# A minibinder against ribosomal silencing factor RsfS

Target, RsfS from Lactobacillales: MTNQLNRPLMELIVKAADDRLGQDIVALEVNQLTPLADYFVIVSAKNDRQVNAIVESIAEAVEAADYTVKGIEGKDGHAWVLIDCVDVIVHVFNKEVRSHYNIEKLWNDAPLVNLTALLENDDED

Starting binder and first template: HESPEEKERRDALLYANLYLLSLIIIKRYEKEEARRRIKQLLARFEAISPEVVREVFEAAEKILEQQ

Predicted starting complex, target first:
Amino acid sequence: MTNQLNRPLMELIVKAADDRLGQDIVALEVNQLTPLADYFVIVSAKNDRQVNAIVESIAEAVEAADYTVKGIEGKDGHAWVLIDCVDVIVHVFNKEVRSHYNIEKLWNDAPLVNLTALLENDDED
Amino acid sequence: HESPEEKERRDALLYANLYLLSLIIIKRYEKEEARRRIKQLLARFEAISPEVVREVFEAAEKILEQQ
């Protein structure tokens, strides 16, 4: 019937990453490039421990909102974890890995989502 | 032109990204559908690195044949 992107799920994930102090949060609209998801969300963490904390926060928020976490890939020996949330695939990187690799360049045809309004409201003291 | 070090970094990133996405596909779909979708994913990157595409496909096929 409608071909709408799951923006509520993407925003939920972005907020969960931001709540755990994820850095350089980017959302890419990938629906025109691949049938895998509506969005990729890319998040940097300062170290491997924070990677784990961000992954746990996202998974908990997704399931608490009655969305599905189908699986988590890359936890074994990688500083790069993918979370399959069906309509959104989340990439959580140790920031050293992300600064060394330009993941956005691999998917540079995807439009960037403007997250400024979403994240600006959370920065109020 | 891309330096050898830049090519090595790009190929490592591409392999890791495509391999992990292939694992997601394998878990989402039955064997033949998963194979089809992996080929579709990999086709996008053939021009960038046919070697990485081949290596990812071979690794994915091994997993699929064990199912």

All structures and binding outcomes here are computed predictions, not measurements.

## The first helix and its neighbours

The L21->F + R28->M variant is predicted to be a far weaker binder than the template. Binder L21 sits among target L36, F40, L82, I89 and W107, while binder R28 forms a salt bridge with target D84 and hydrogen-bonds to the backbone of target L36 and V86. Phenylalanine may crowd the hydrophobic patch, and methionine cannot replace those polar bonds. The variant has no reliable pose, so these explanations are inferences.

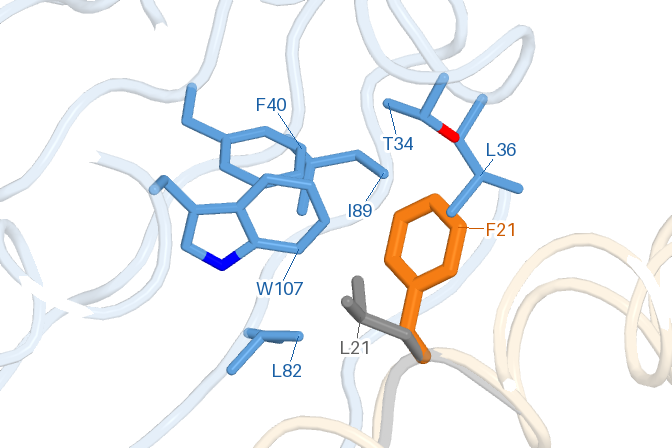
L21->F overlaid on the template pose near target L36, F40 and W107, with the old side chain gray, the new one orange and target residues blue. Only one of the repeated predictions is pictured each time, with dashes for its possible hydrogen bonds; a bond that most other predictions lack is treated as absent in the text.

With L14->M + R28->K, the modelled association deteriorates sharply, leaving no dependable pose. In the template, binder L14 rests on target L106. Lysine keeps the charge at binder position 28, but probably cannot match arginine's broad guanidinium group in bonding to carboxylate and backbone together.

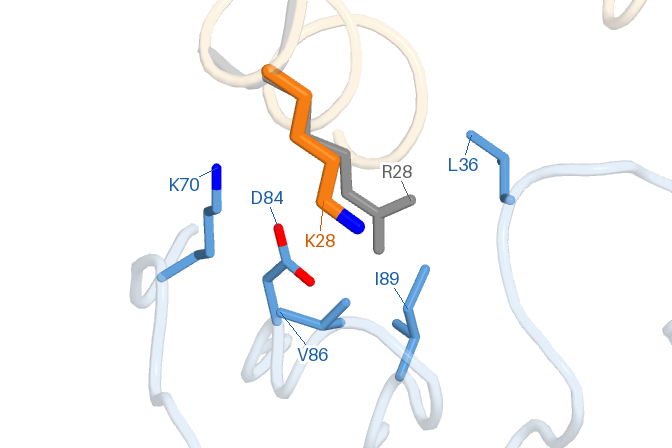
R28->K overlaid on the template pose near target L36, D84 and V86.

Against the template, L13->V + L21->V greatly lowers predicted affinity. Binder L13 covers target W80, Y101, I103 and L106, and binder L21 fills the neighbouring patch. The new contacts are uncertain, but valine is shorter than leucine and less suited to a helix, so both sites may loosen.

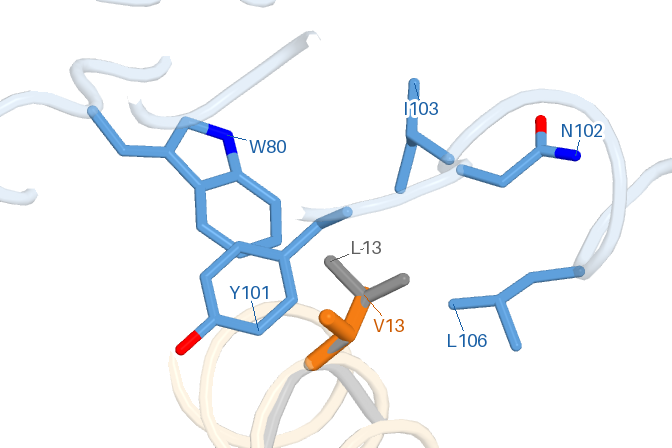
L13->V overlaid on the template pose near target W80, Y101, I103 and L106.

I24->H + I25->L + F45->L strongly disfavors modelled binding. Binder I24 lies against target L82, D84 and I89, binder I25 against target L36, and binder F45, on the second helix, against target L106 and W107. No clear pose emerges. Polar histidine may suit its largely greasy site poorly, and leucine offers less surface than phenylalanine.

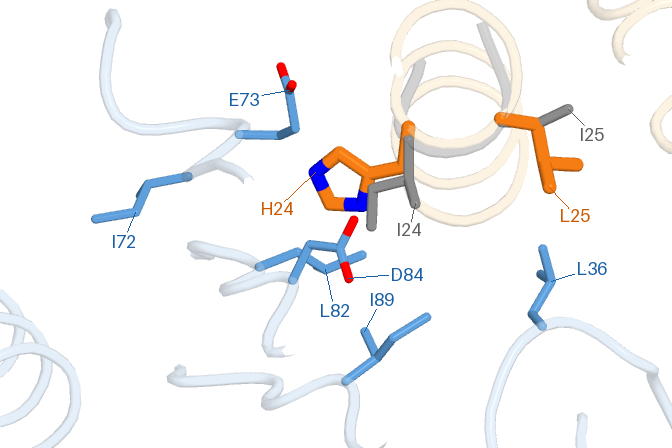
I24->H + I25->L overlaid on the template pose near target L36, L82, D84 and I89.

The A16->F + R28->L variant is expected to bind far more weakly than the template. Binder A16 touches target W80, where a phenyl ring needs much more room, and leucine cannot pair with target D84. The variant cannot be placed reliably, and either mutation could be responsible.

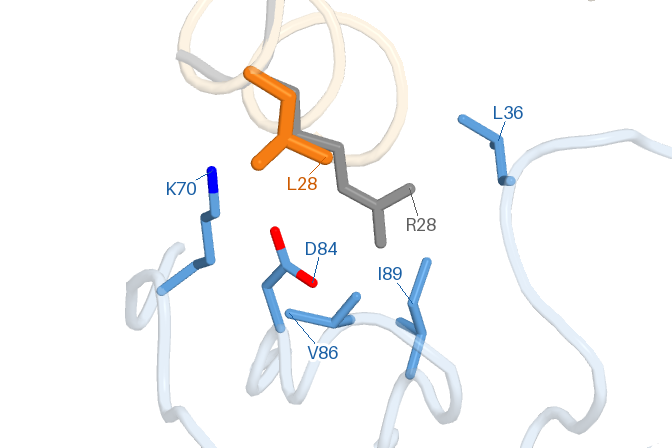
R28->L overlaid on the template pose near target L36, D84 and V86.

With R9->Y + L41->P, the predicted association deteriorates severely. Binder R9 lies along target H100 and Y101, and binder L41 meets target W107. The new arrangement is unresolved, but proline lacks the backbone amide hydrogen a helix relies on and may distort the second helix.

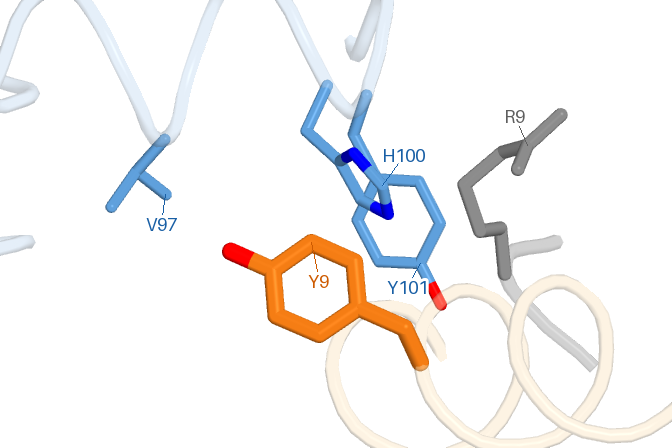
R9->Y near target V97, H100 and Y101.

Relative to the template, A16->V + R28->A + R44->K sharply lowers computed affinity, with no trustworthy pose. Alanine removes the group that bonds to target D84 and the nearby backbone, a plausible cause. Valine could also disturb packing on target W80, and lysine could alter binder R44's fit against target L33 and W107.

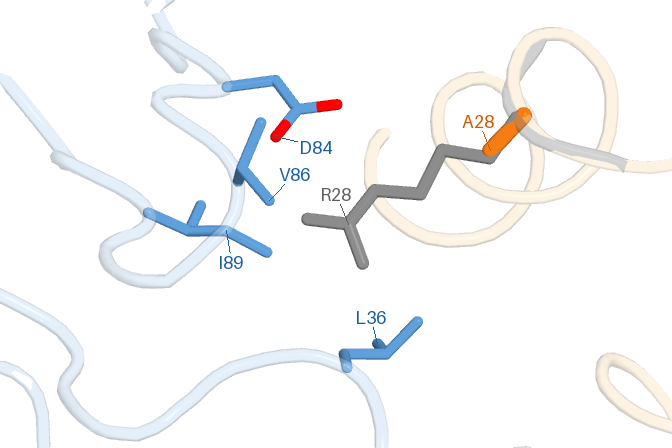
R28->A overlaid on the template pose near target L36, D84 and V86.

L20->V + I24->K is predicted to disfavor binding heavily. Binder L20 spans target E73, W80 and L82, which valine may struggle to reach. Lysine could in principle pair with target D84, but would bring charge beside hydrophobic target L82 and I89. Its placement remains uncertain.

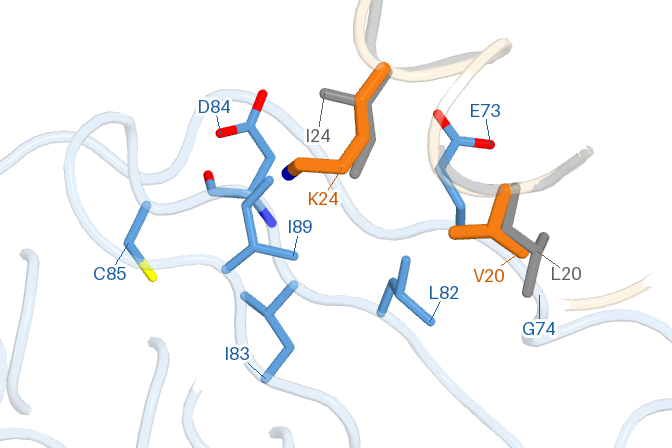
L20->V + I24->K overlaid on the template pose near target E73, L82, D84 and I89.

The L14->F + N17->S + L20->I variant is modelled as a far weaker binder than the template. Binder N17 hydrogen-bonds to target W107 and touches target W80, I103 and L106. Serine may fall short of these partners, while phenylalanine adds bulk and isoleucine changes the branching. No settled pose is available to check these ideas.

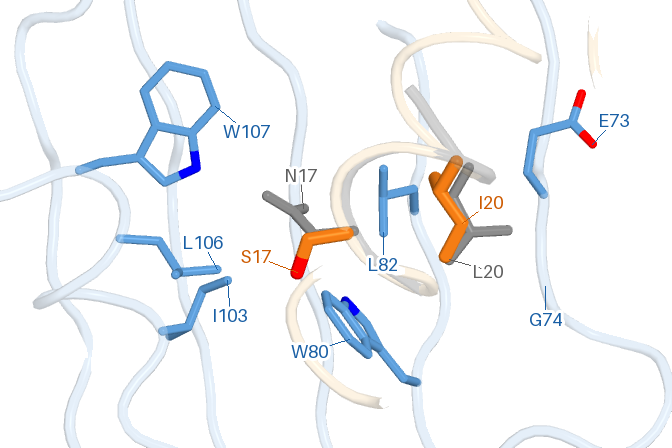
N17->S + L20->I overlaid on the template pose near target E73, W80, L82 and W107.

With L13->A + I24->M + R28->K, the computed association deteriorates. Alanine trims the side chain facing target W80 and Y101, methionine adds flexibility near target L82, and lysine again replaces the arginine at target D84. The pose is uncertain, and no single mutation can be blamed.

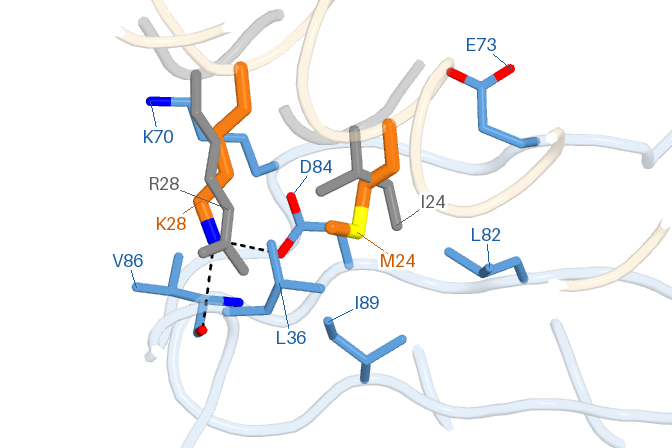
I24->M + R28->K near target L36, L82, D84 and V86.

## The second helix and the loop around target P35

Compared with the template, R37->D + L41->F lowers predicted affinity. Binder R37 only grazes target P35, and aspartate finds no lasting partner. Binder F41 keeps target W107 and adds target L36, but binder L21 loses touch with that tryptophan. The larger ring may gain its contact at a neighbour's expense.

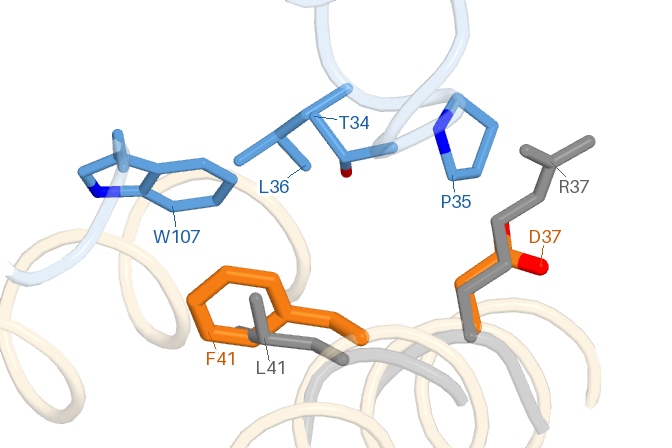
R37->D + L41->F near target P35, L36 and W107.

## The surface around target E73, W80 and Y101

N17->L + L20->R favors predicted binding. Binder L17 stays against target W80 and W107, giving up asparagine's hydrogen bond and its contacts with target I103 and L106. Binder R20 retains packing on target E73 and L82, and adds a salt bridge to target E73 and hydrogen bonds to the backbone of target E73 and W80. These gains plausibly outweigh some packing lost by binder L21 and I24, although neither mutation is tested alone. Both are carried into the new template.

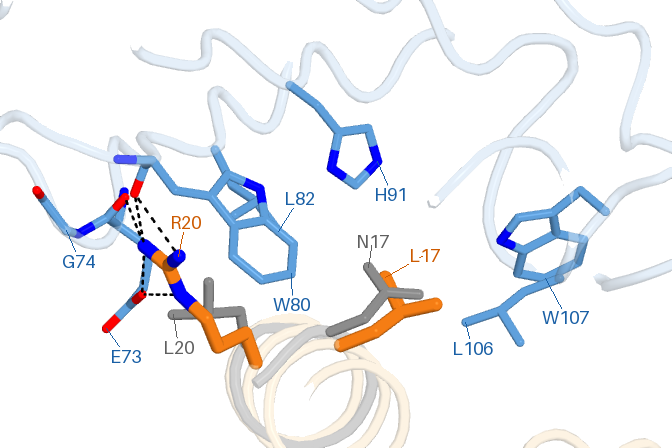
N17->L + L20->R near target E73, W80, L82 and W107.

The L13->F + R20->Y + L21->M variant is predicted to bind far more weakly than this template. Binder Y20 still touches target E73 but loses arginine's polar bonds, a likely cost. Binder F13 trades target L106 for F93, and binder M21 adds target W107. Meanwhile binder R9, L14 and L17 lose target H100, L106 and W107, respectively, suggesting that the helix sits differently.

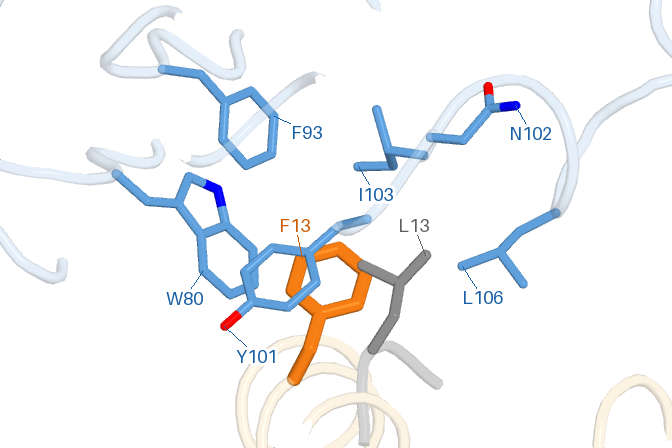
L13->F near target W80, F93, Y101 and I103.

With A16->L + R37->F, the modelled association deteriorates. Binder L16 reaches only target W80, as alanine does, and binder F37 settles on target P35. Binder K27 gains a salt bridge to target E73, but binder R20 loses its hydrogen bond to that residue's backbone, and binder L17 leaves target W107. The added bulk may unsettle these central contacts.

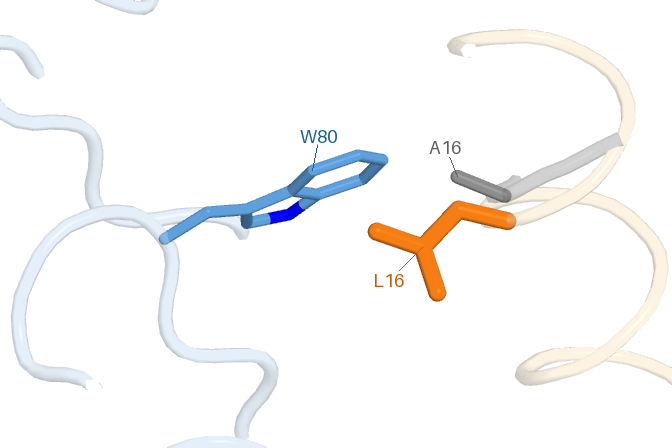
A16->L beside target W80.

With the template as baseline, L13->A + A16->L + F57->L raises predicted affinity. Binder A13 keeps only target Y101, while binder L16 now spans target W80 and Y101, and binder L17 gains target L106. Position 57, on the binder's third helix, makes no persistent target contact before or after. L13->A and A16->L each appear in earlier, less favorable variants, so shrinking one side chain may make room for the other a helical turn away. All three mutations join the template.

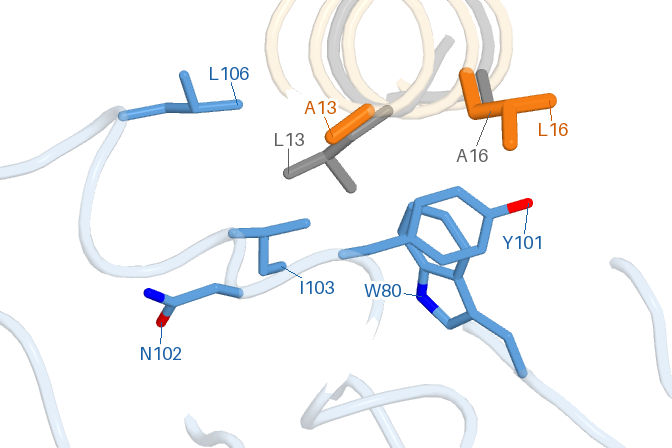
L13->A + A16->L near target W80, Y101 and L106.

A13->Y + L14->V + L41->Y strongly disfavors computed binding. Binder Y13 adds target W80, binder V14 keeps target L106, and binder Y41 leans on target L36, whereas the template's leucine merely brushes target T34 and W107. Binder L17 gains target I103 but loses target W107. Restoring bulk beside binder L16 may push the helix out of its favored fit.

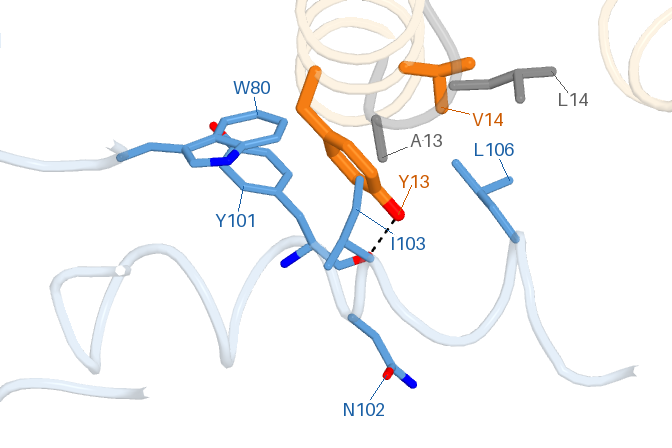
A13->Y + L14->V near target W80, Y101, I103 and L106.

## The rim at target H100

The R9->I + L42->A variant is predicted to be a stronger binder than the template. Binder I9 touches target H100 just as arginine does, and binder position 42 has no stable target contact in either form. The contacts do not explain the gain. Both mutations are kept.

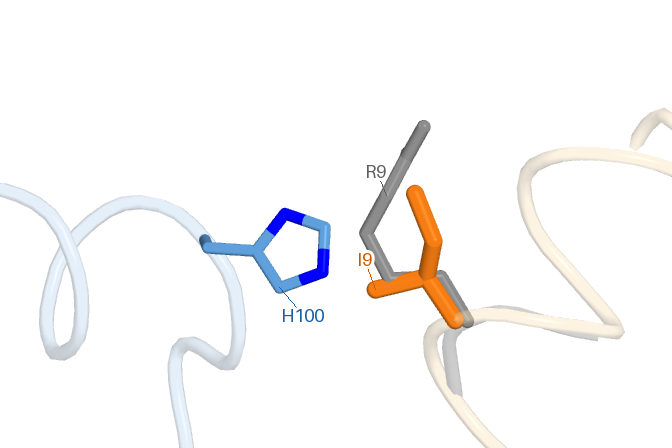
R9->I beside target H100.

## The whole interface

The best design carries R9->I + L13->A + A16->L + N17->L + L20->R + L42->A + F57->L. It is predicted to bind far better than the starting binder, with a confidently modelled interface.

Final binder: HESPEEKEIRDAALYLLLYRLSLIIIKRYEKEEARRRIKQLAARFEAISPEVVREVLEAAEKILEQQ

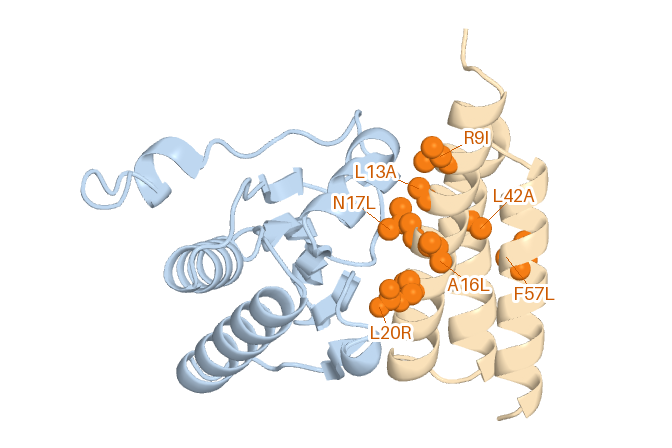
The final complex, with the target pale blue, the binder pale orange and side chains that differ from the start as orange spheres.

The predictions favor a helix with a hydrophobic face and well-placed arginines. Binder L14, L16 and L17 cover target W80, Y101, L106 and W107, while binder L21, I24 and I25 cover target L36, F40, L82 and I89. Binder R20 hydrogen-bonds to the backbone of target E73 and W80, though its salt bridge is absent from the final model. Binder R28 pairs with target D84 and bonds to the backbone of target L36 and V86. From the second helix, binder R44 and F45 rest on target W107, with the arginine also pairing with target D109.

On the binder, the favored pattern is arginine at 20 and 28, aliphatic side chains at 17, 21 and 24, and a small residue at 13 coupled with leucine at 16. The predictions disfavor variants that replace either arginine, alter L21, put a polar residue at 24, an aromatic at 13, or a proline or aromatic at 41, or pull L17 away from target W107. Every variant combines mutations, so these preferences are inferences from combinations.